The site on this cyanobacterial S23 ribosomal protein poses a problem of mixed chemistry: a binder has to cover exposed aliphatic and aromatic side chains on a helical surface while accommodating the polar and charged groups around them.

Target sequence: MSYREQFIWKNRIALAIQCYQLTEHFPKSELYGLTSQIRSSCVSVPSNIAEGYGRKTKTEYIQFLHIALGSLRELDTQLIIAKEVKLANQELFIPVMGEVDRLQGILVSTLQKMKT

Starting minibinder, 94 residues: SEEEEVQELYDDAEEAQENGASDEEIKSLGRRIKRILKRVKDPELVVILAVIAVALIAMRSNSDRLEWFAEKLEKVDTMEELAELASEFLDRFV

Binder helices 3 and 4 lie across target W9, I13 and I17, while helix 1 runs past target S40, V43 and S47. However plausible they look, the structures and binding effects here are computed, not measured. All substitutions are in the binder, and each mutant is built on the running best.

## Mutant 1: E44P, A55E, M79I

In helix 3, E44 forms a salt bridge with target R12, and A55 rests on target Y20. M79, in helix 5, touches target M1 and W9. The predicted verdict is strongly destabilizing for binding. No reliable pose emerges, so contacts cannot apportion the blame, though proline necessarily gives up the salt bridge.

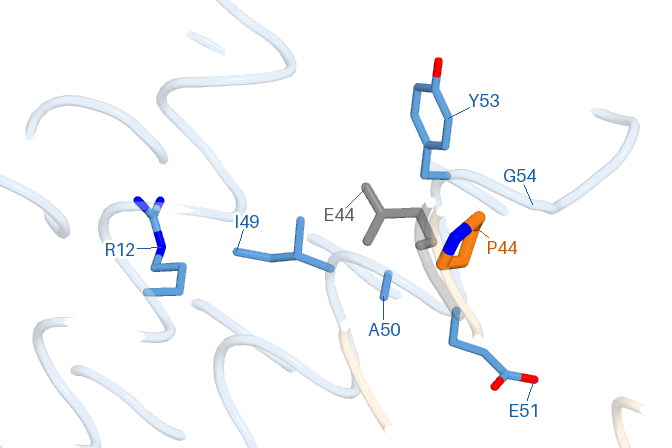
E44P near target R12 and Y53, with the old side chain gray, the new one orange and target residues blue. In every panel, a dashed line is a polar contact in that particular model; a bond that most other predictions lack is treated as absent in the text.

## Mutant 2: E3M

E3, in helix 1, has no lasting target contact. For E3M, predicted affinity rises, making it the running best. M3 lies against target E51, and binder D42 gains contact with target Y53. Removing a negative charge near a glutamate may help, as may the added packing.

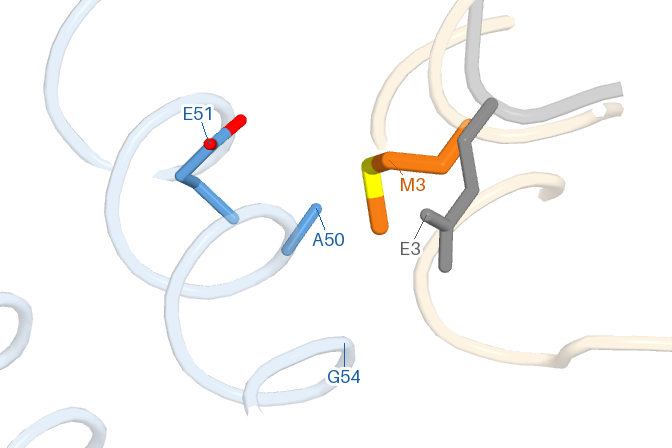
E3M beside target A50 and E51.

## Mutant 3: F69Y

F69, in helix 4, sits against target I17. With tyrosine, modelled affinity is diminished versus the running best. The ring still meets target I17, and binder A50 and V54 gain packing, so the cost may lie in putting a hydroxyl in nonpolar surroundings.

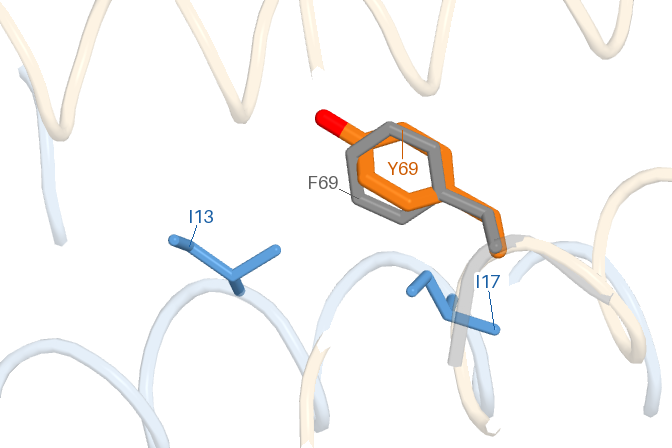
F69Y with target I13 and I17.

## Mutant 4: S63N, L66K, D77T

In helix 4, S63 hydrogen-bonds to target E24 and L66 leans on target Q21, while loop residue D77 grazes target Q6. This binder is predicted to grip far worse. It has no dependable pose; disruption of the helix 4 contacts is one possible cause.

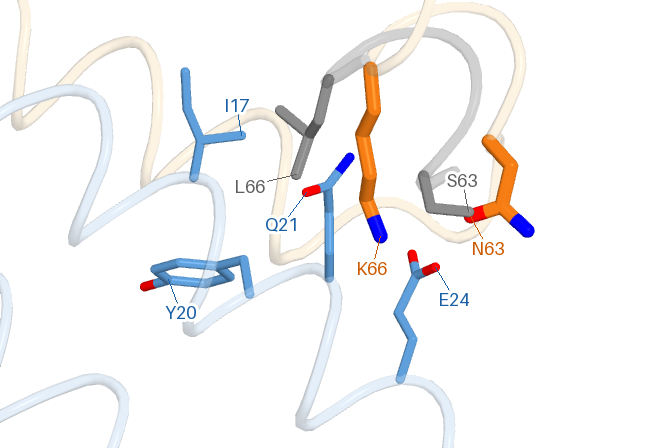
L66K and S63N, laid onto the earlier pose, near target Q21 and E24.

## Mutant 5: M79I

Here M79, which touches target M1 and W9, changes alone. The computed effect on binding is destabilizing. Isoleucine keeps both partners, so the contacts offer no clear explanation, although a branched side chain may fit less well than flexible methionine.

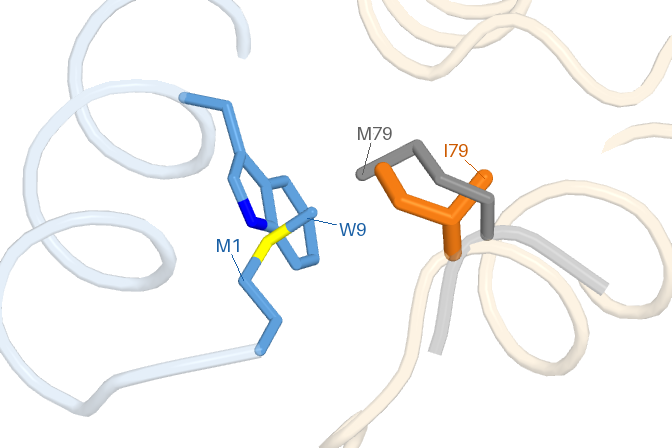
M79I against target M1 and W9.

## Mutant 6: E14P, Q17R, V51I

In helix 1, E14 and Q17 hydrogen-bond to target S40 and Y20, respectively. V51, in helix 3, nestles among target I13, V43 and P46. Predicted affinity falls sharply. Both hydrogen bonds vanish, while I51 also reaches target R12 and A16. Helix distortion by proline or crowding by isoleucine could contribute.

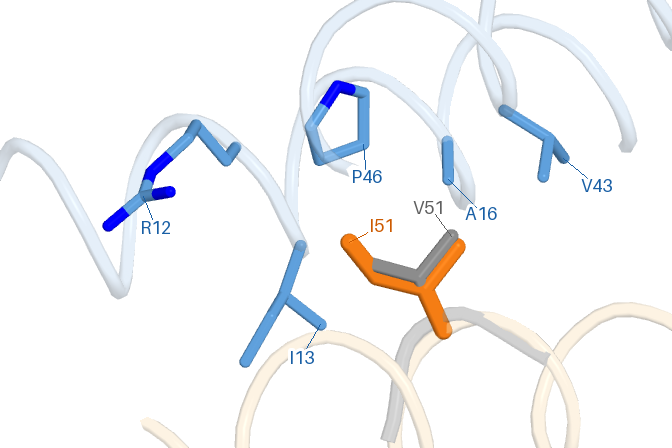
V51I among target I13, A16, V43 and P46.

## Mutant 7: E44D, L45V, E67I

E44 pairs with target R12 and lies along target A50 and Y53. Its neighbor L45 has no steady partner, and E67 in helix 4 hydrogen-bonds to target Q21. Expected affinity is greatly diminished. D44 keeps only the salt bridge, I67 cannot make the hydrogen bond, and binder M3 leaves target E51. These losses probably add up.

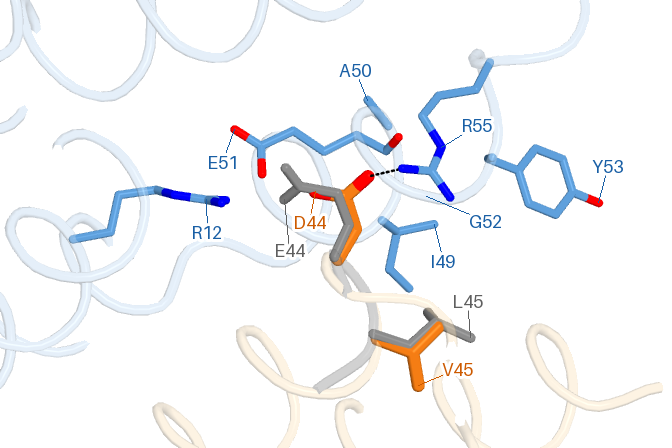
E44D and L45V near target R12, A50 and Y53.

## Mutant 8: V54Y

V54, in helix 3, contacts target I17. With V54Y, the modelled grip is much worse. No convincing complex forms, plausibly because this central position lacks room for an aromatic ring.

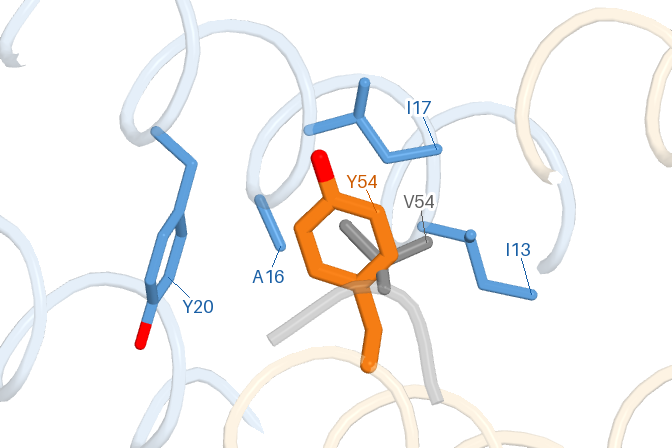
V54Y with target I13, A16, I17 and Y20.

## Mutant 9: L82V

L82, in helix 5, spans target W9 and I13. Shortening it is predicted to destabilize binding. V82 reaches only W9, and binder V47 also loses target I13. Gains elsewhere apparently fail to make up for those contacts.

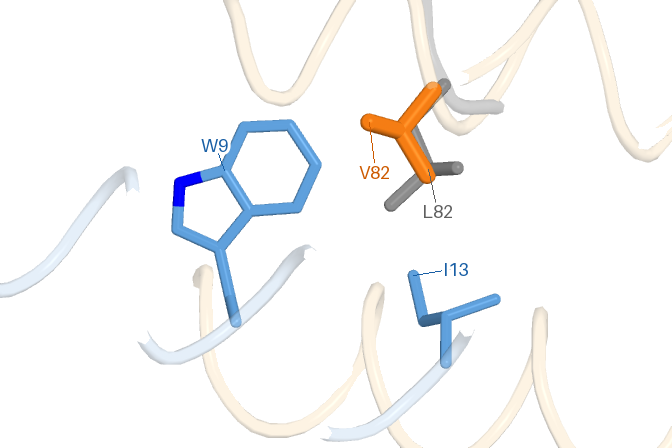
L82V beside target W9 and I13.

## Mutant 10: E14R, F69Y, E74P

E14 hydrogen-bonds to target S40, F69 touches target I17, and E74 in helix 4 has a backbone hydrogen bond with target K10. Computed affinity falls. R14 loses its partner, while the other two keep theirs. F69Y is already unfavorable alone, so the roles of R14 and P74 are unclear.

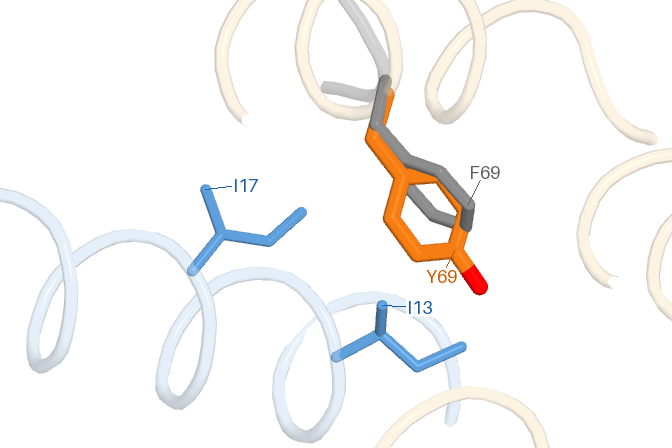
F69Y next to target I13 and I17.

## Mutant 11: Y10H, E44R, L66F

Y10, in helix 1, covers target V43 and S47, E44 pairs with target R12, and L66 touches target Q21. Predicted affinity is much diminished. H10 loses S47 and R44 loses the salt bridge. F66 packs more widely and binder R65 pairs with target E24, but binder S63 and E67 lose their hydrogen bonds. Repulsion between R44 and target R12 may contribute.

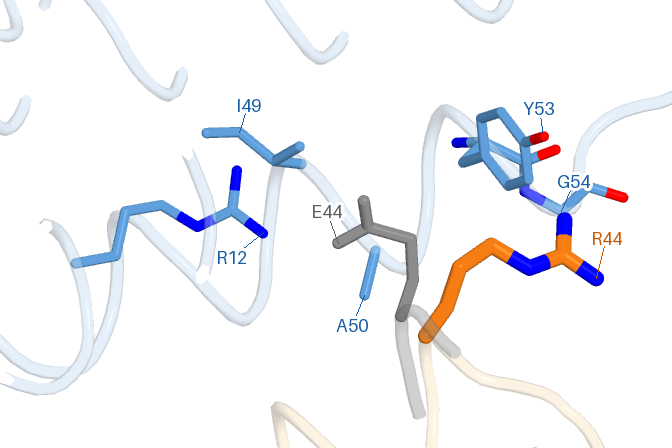
E44R near target R12, A50 and Y53.

## Mutant 12: Q17N, V51M, A70Q

Q17 hydrogen-bonds to target Y20, V51 meets target I13, V43 and P46, and A70 in helix 4 faces target I17. The expected grip is far worse. N17 only brushes Y20, M51 trades target V43 for R12, and binder S63 loses its bonds to target E24. Extra bulk at 51 and 70 may shift the helices.

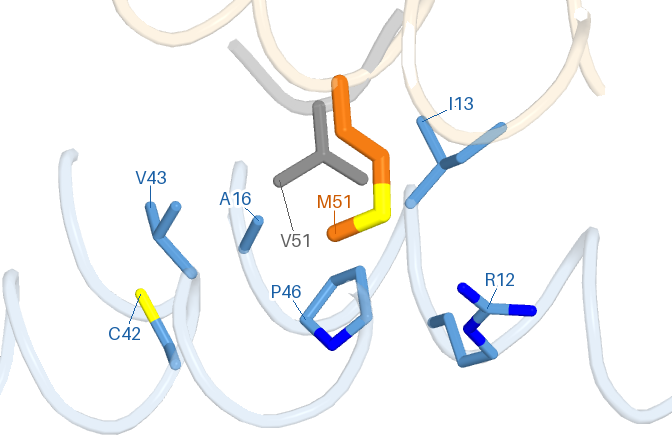
V51M among target R12, I13, V43 and P46.

## Mutant 13: D42E, E44R, F69Y

Loop residue D42 touches target Y53, E44 pairs with target R12, and F69 meets target I17. The modelled verdict is severely destabilizing. There is no trustworthy pose, but the charge reversal may compound the cost of F69Y.

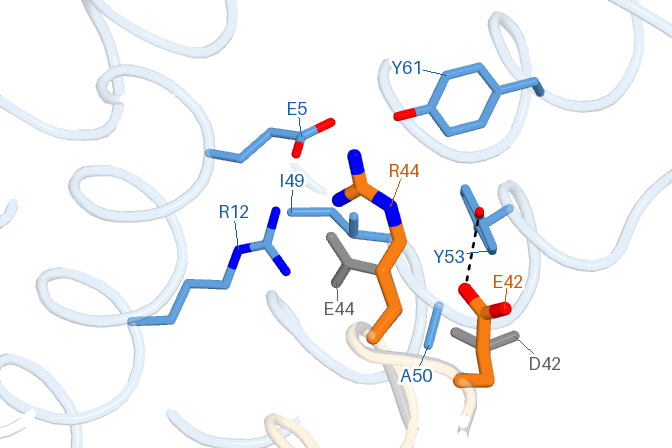
E44R and D42E near target R12 and Y53.

## Mutant 14: Y10K

Y10 lies over target V43 and S47. For Y10K, predicted affinity rises, and this becomes the running best. Lysine keeps both contacts, presumably through its long hydrocarbon stem, and binder V51 gains target A16. No new salt bridge appears, so a subtly better fit may be responsible.

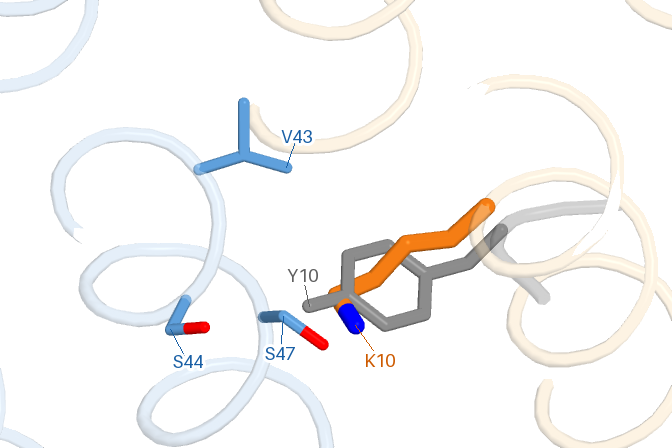
Y10K over target V43, S44 and S47.

## Mutant 15: Q17W, I48Q, L66N

Q17 contacts target Y20 and R39, I48 in helix 3 rests on target P46 and S47, and L66 meets target Q21. Computed affinity is heavily diminished, with no reliable pose. Turning two hydrophobic contacts polar could explain this, as could the bulky tryptophan.

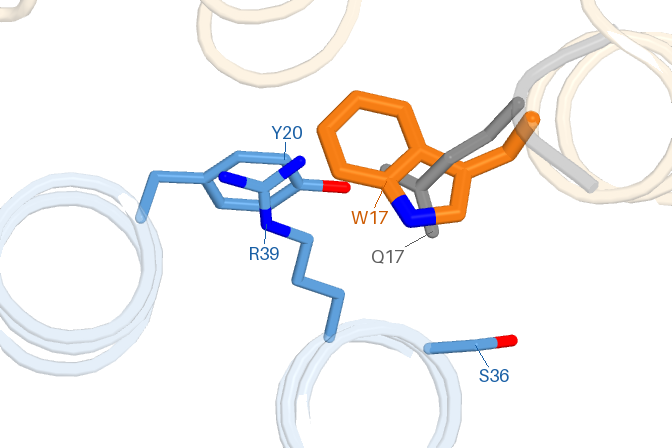
Q17W, laid onto the earlier pose, near target Y20, S36 and R39.

## Mutant 16: Q7R, A55M, D77E

Q7, in helix 1, hydrogen-bonds to target S47, A55 touches target Y20, and D77 has no stable contact. This binder is predicted to grip better, and all three substitutions carry forward. R7 forms a salt bridge with target E51, despite nearby target R55. M55 spans target Y20 and V43, while E77 stays unengaged. The charge pair and fuller packing are likely contributors, but neither is tested alone.

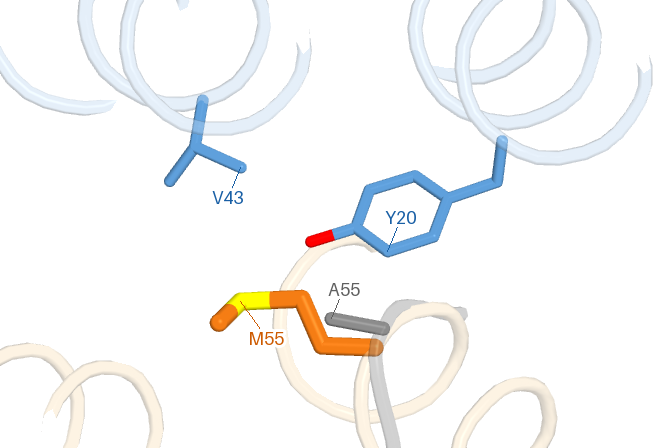
A55M with target Y20 and V43.

## Mutant 17: E18T

E18, in helix 1, hydrogen-bonds to target S36 and has a backbone bond with target Y32. The predicted verdict is about neutral, so the running best stands. Threonine loses S36 but keeps the backbone bond and adds packing against Y32, perhaps an even trade.

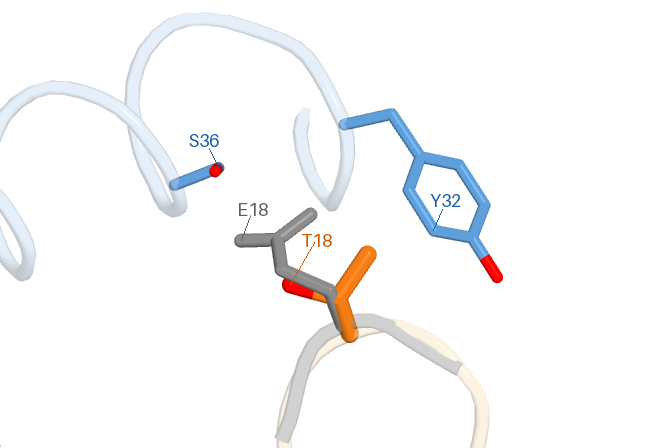
E18T beside target Y32 and S36.

## Mutant 18: K10N

Binder K10 stretches over target V43 and S47. For K10N, expected affinity falls. Asparagine only skims them, suggesting that it is too short and polar to pack here. Binder E18 also loses its bond to target S36, and binder V51 loses target A16.

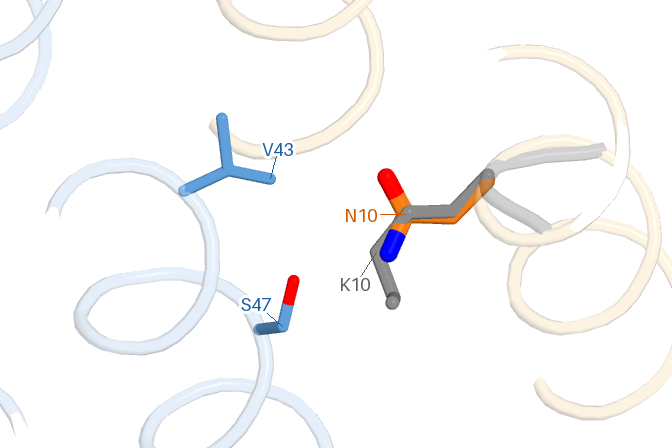
K10N near target V43 and S47.

## Mutant 19: V54E

V54 sits against target I17. With glutamate, predicted affinity is drastically diminished, and no credible pose remains. Burying a charge is probably costly, and glutamate, like tyrosine, may be too large here.

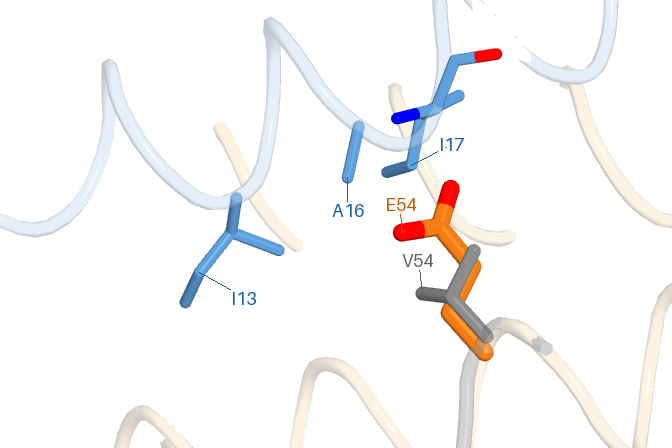
V54E, laid onto the earlier pose, with target I13, A16 and I17.

## What this target wants

The overall best is mutant 16, carrying E3M, Q7R, Y10K, A55M and D77E. It has a confidently modelled interface and is predicted to bind far better than the start.

Final sequence: SEMEEVRELKDDAEEAQENGASDEEIKSLGRRIKRILKRVKDPELVVILAVIAVMLIAMRSNSDRLEWFAEKLEKVETMEELAELASEFLDRFV

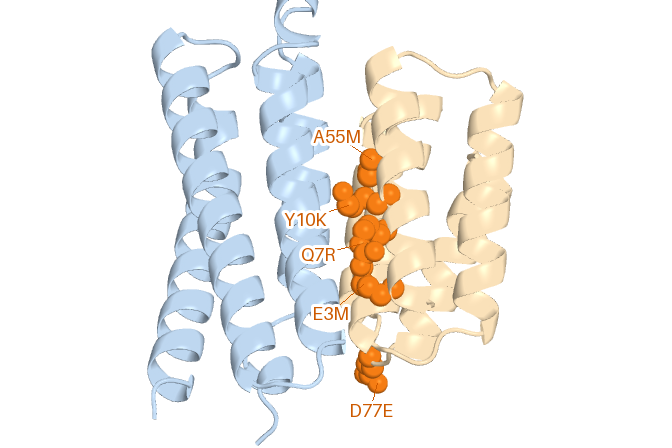
The final complex, with the target pale blue, the binder pale orange and side chains that differ from the start as orange spheres.

The predictions favor a closely fitted nonpolar center, with binder V47, V51, V54, F69, A70, L73, M79 and L82 covering target W9, I13 and I17. Single substitutions support a compact hydrophobic residue at 54, phenylalanine over tyrosine at 69, methionine over isoleucine at 79, and leucine's reach at 82.

Around that center, they favor long side chains: methionine at 3 beside target E51, and lysine at 10 over target V43 and S47. Arginine at 7 and methionine at 55 are supported only in combination. Evidence for keeping binder E44, Q17, S63 and E67 bonded to target R12, Y20, E24 and Q21, respectively, also comes from combined changes, while position 18 tolerates glutamate or threonine. The predictions argue against bulk or charge at 54, shortening side chains that must reach the target, and, more tentatively, a positive charge facing target R12.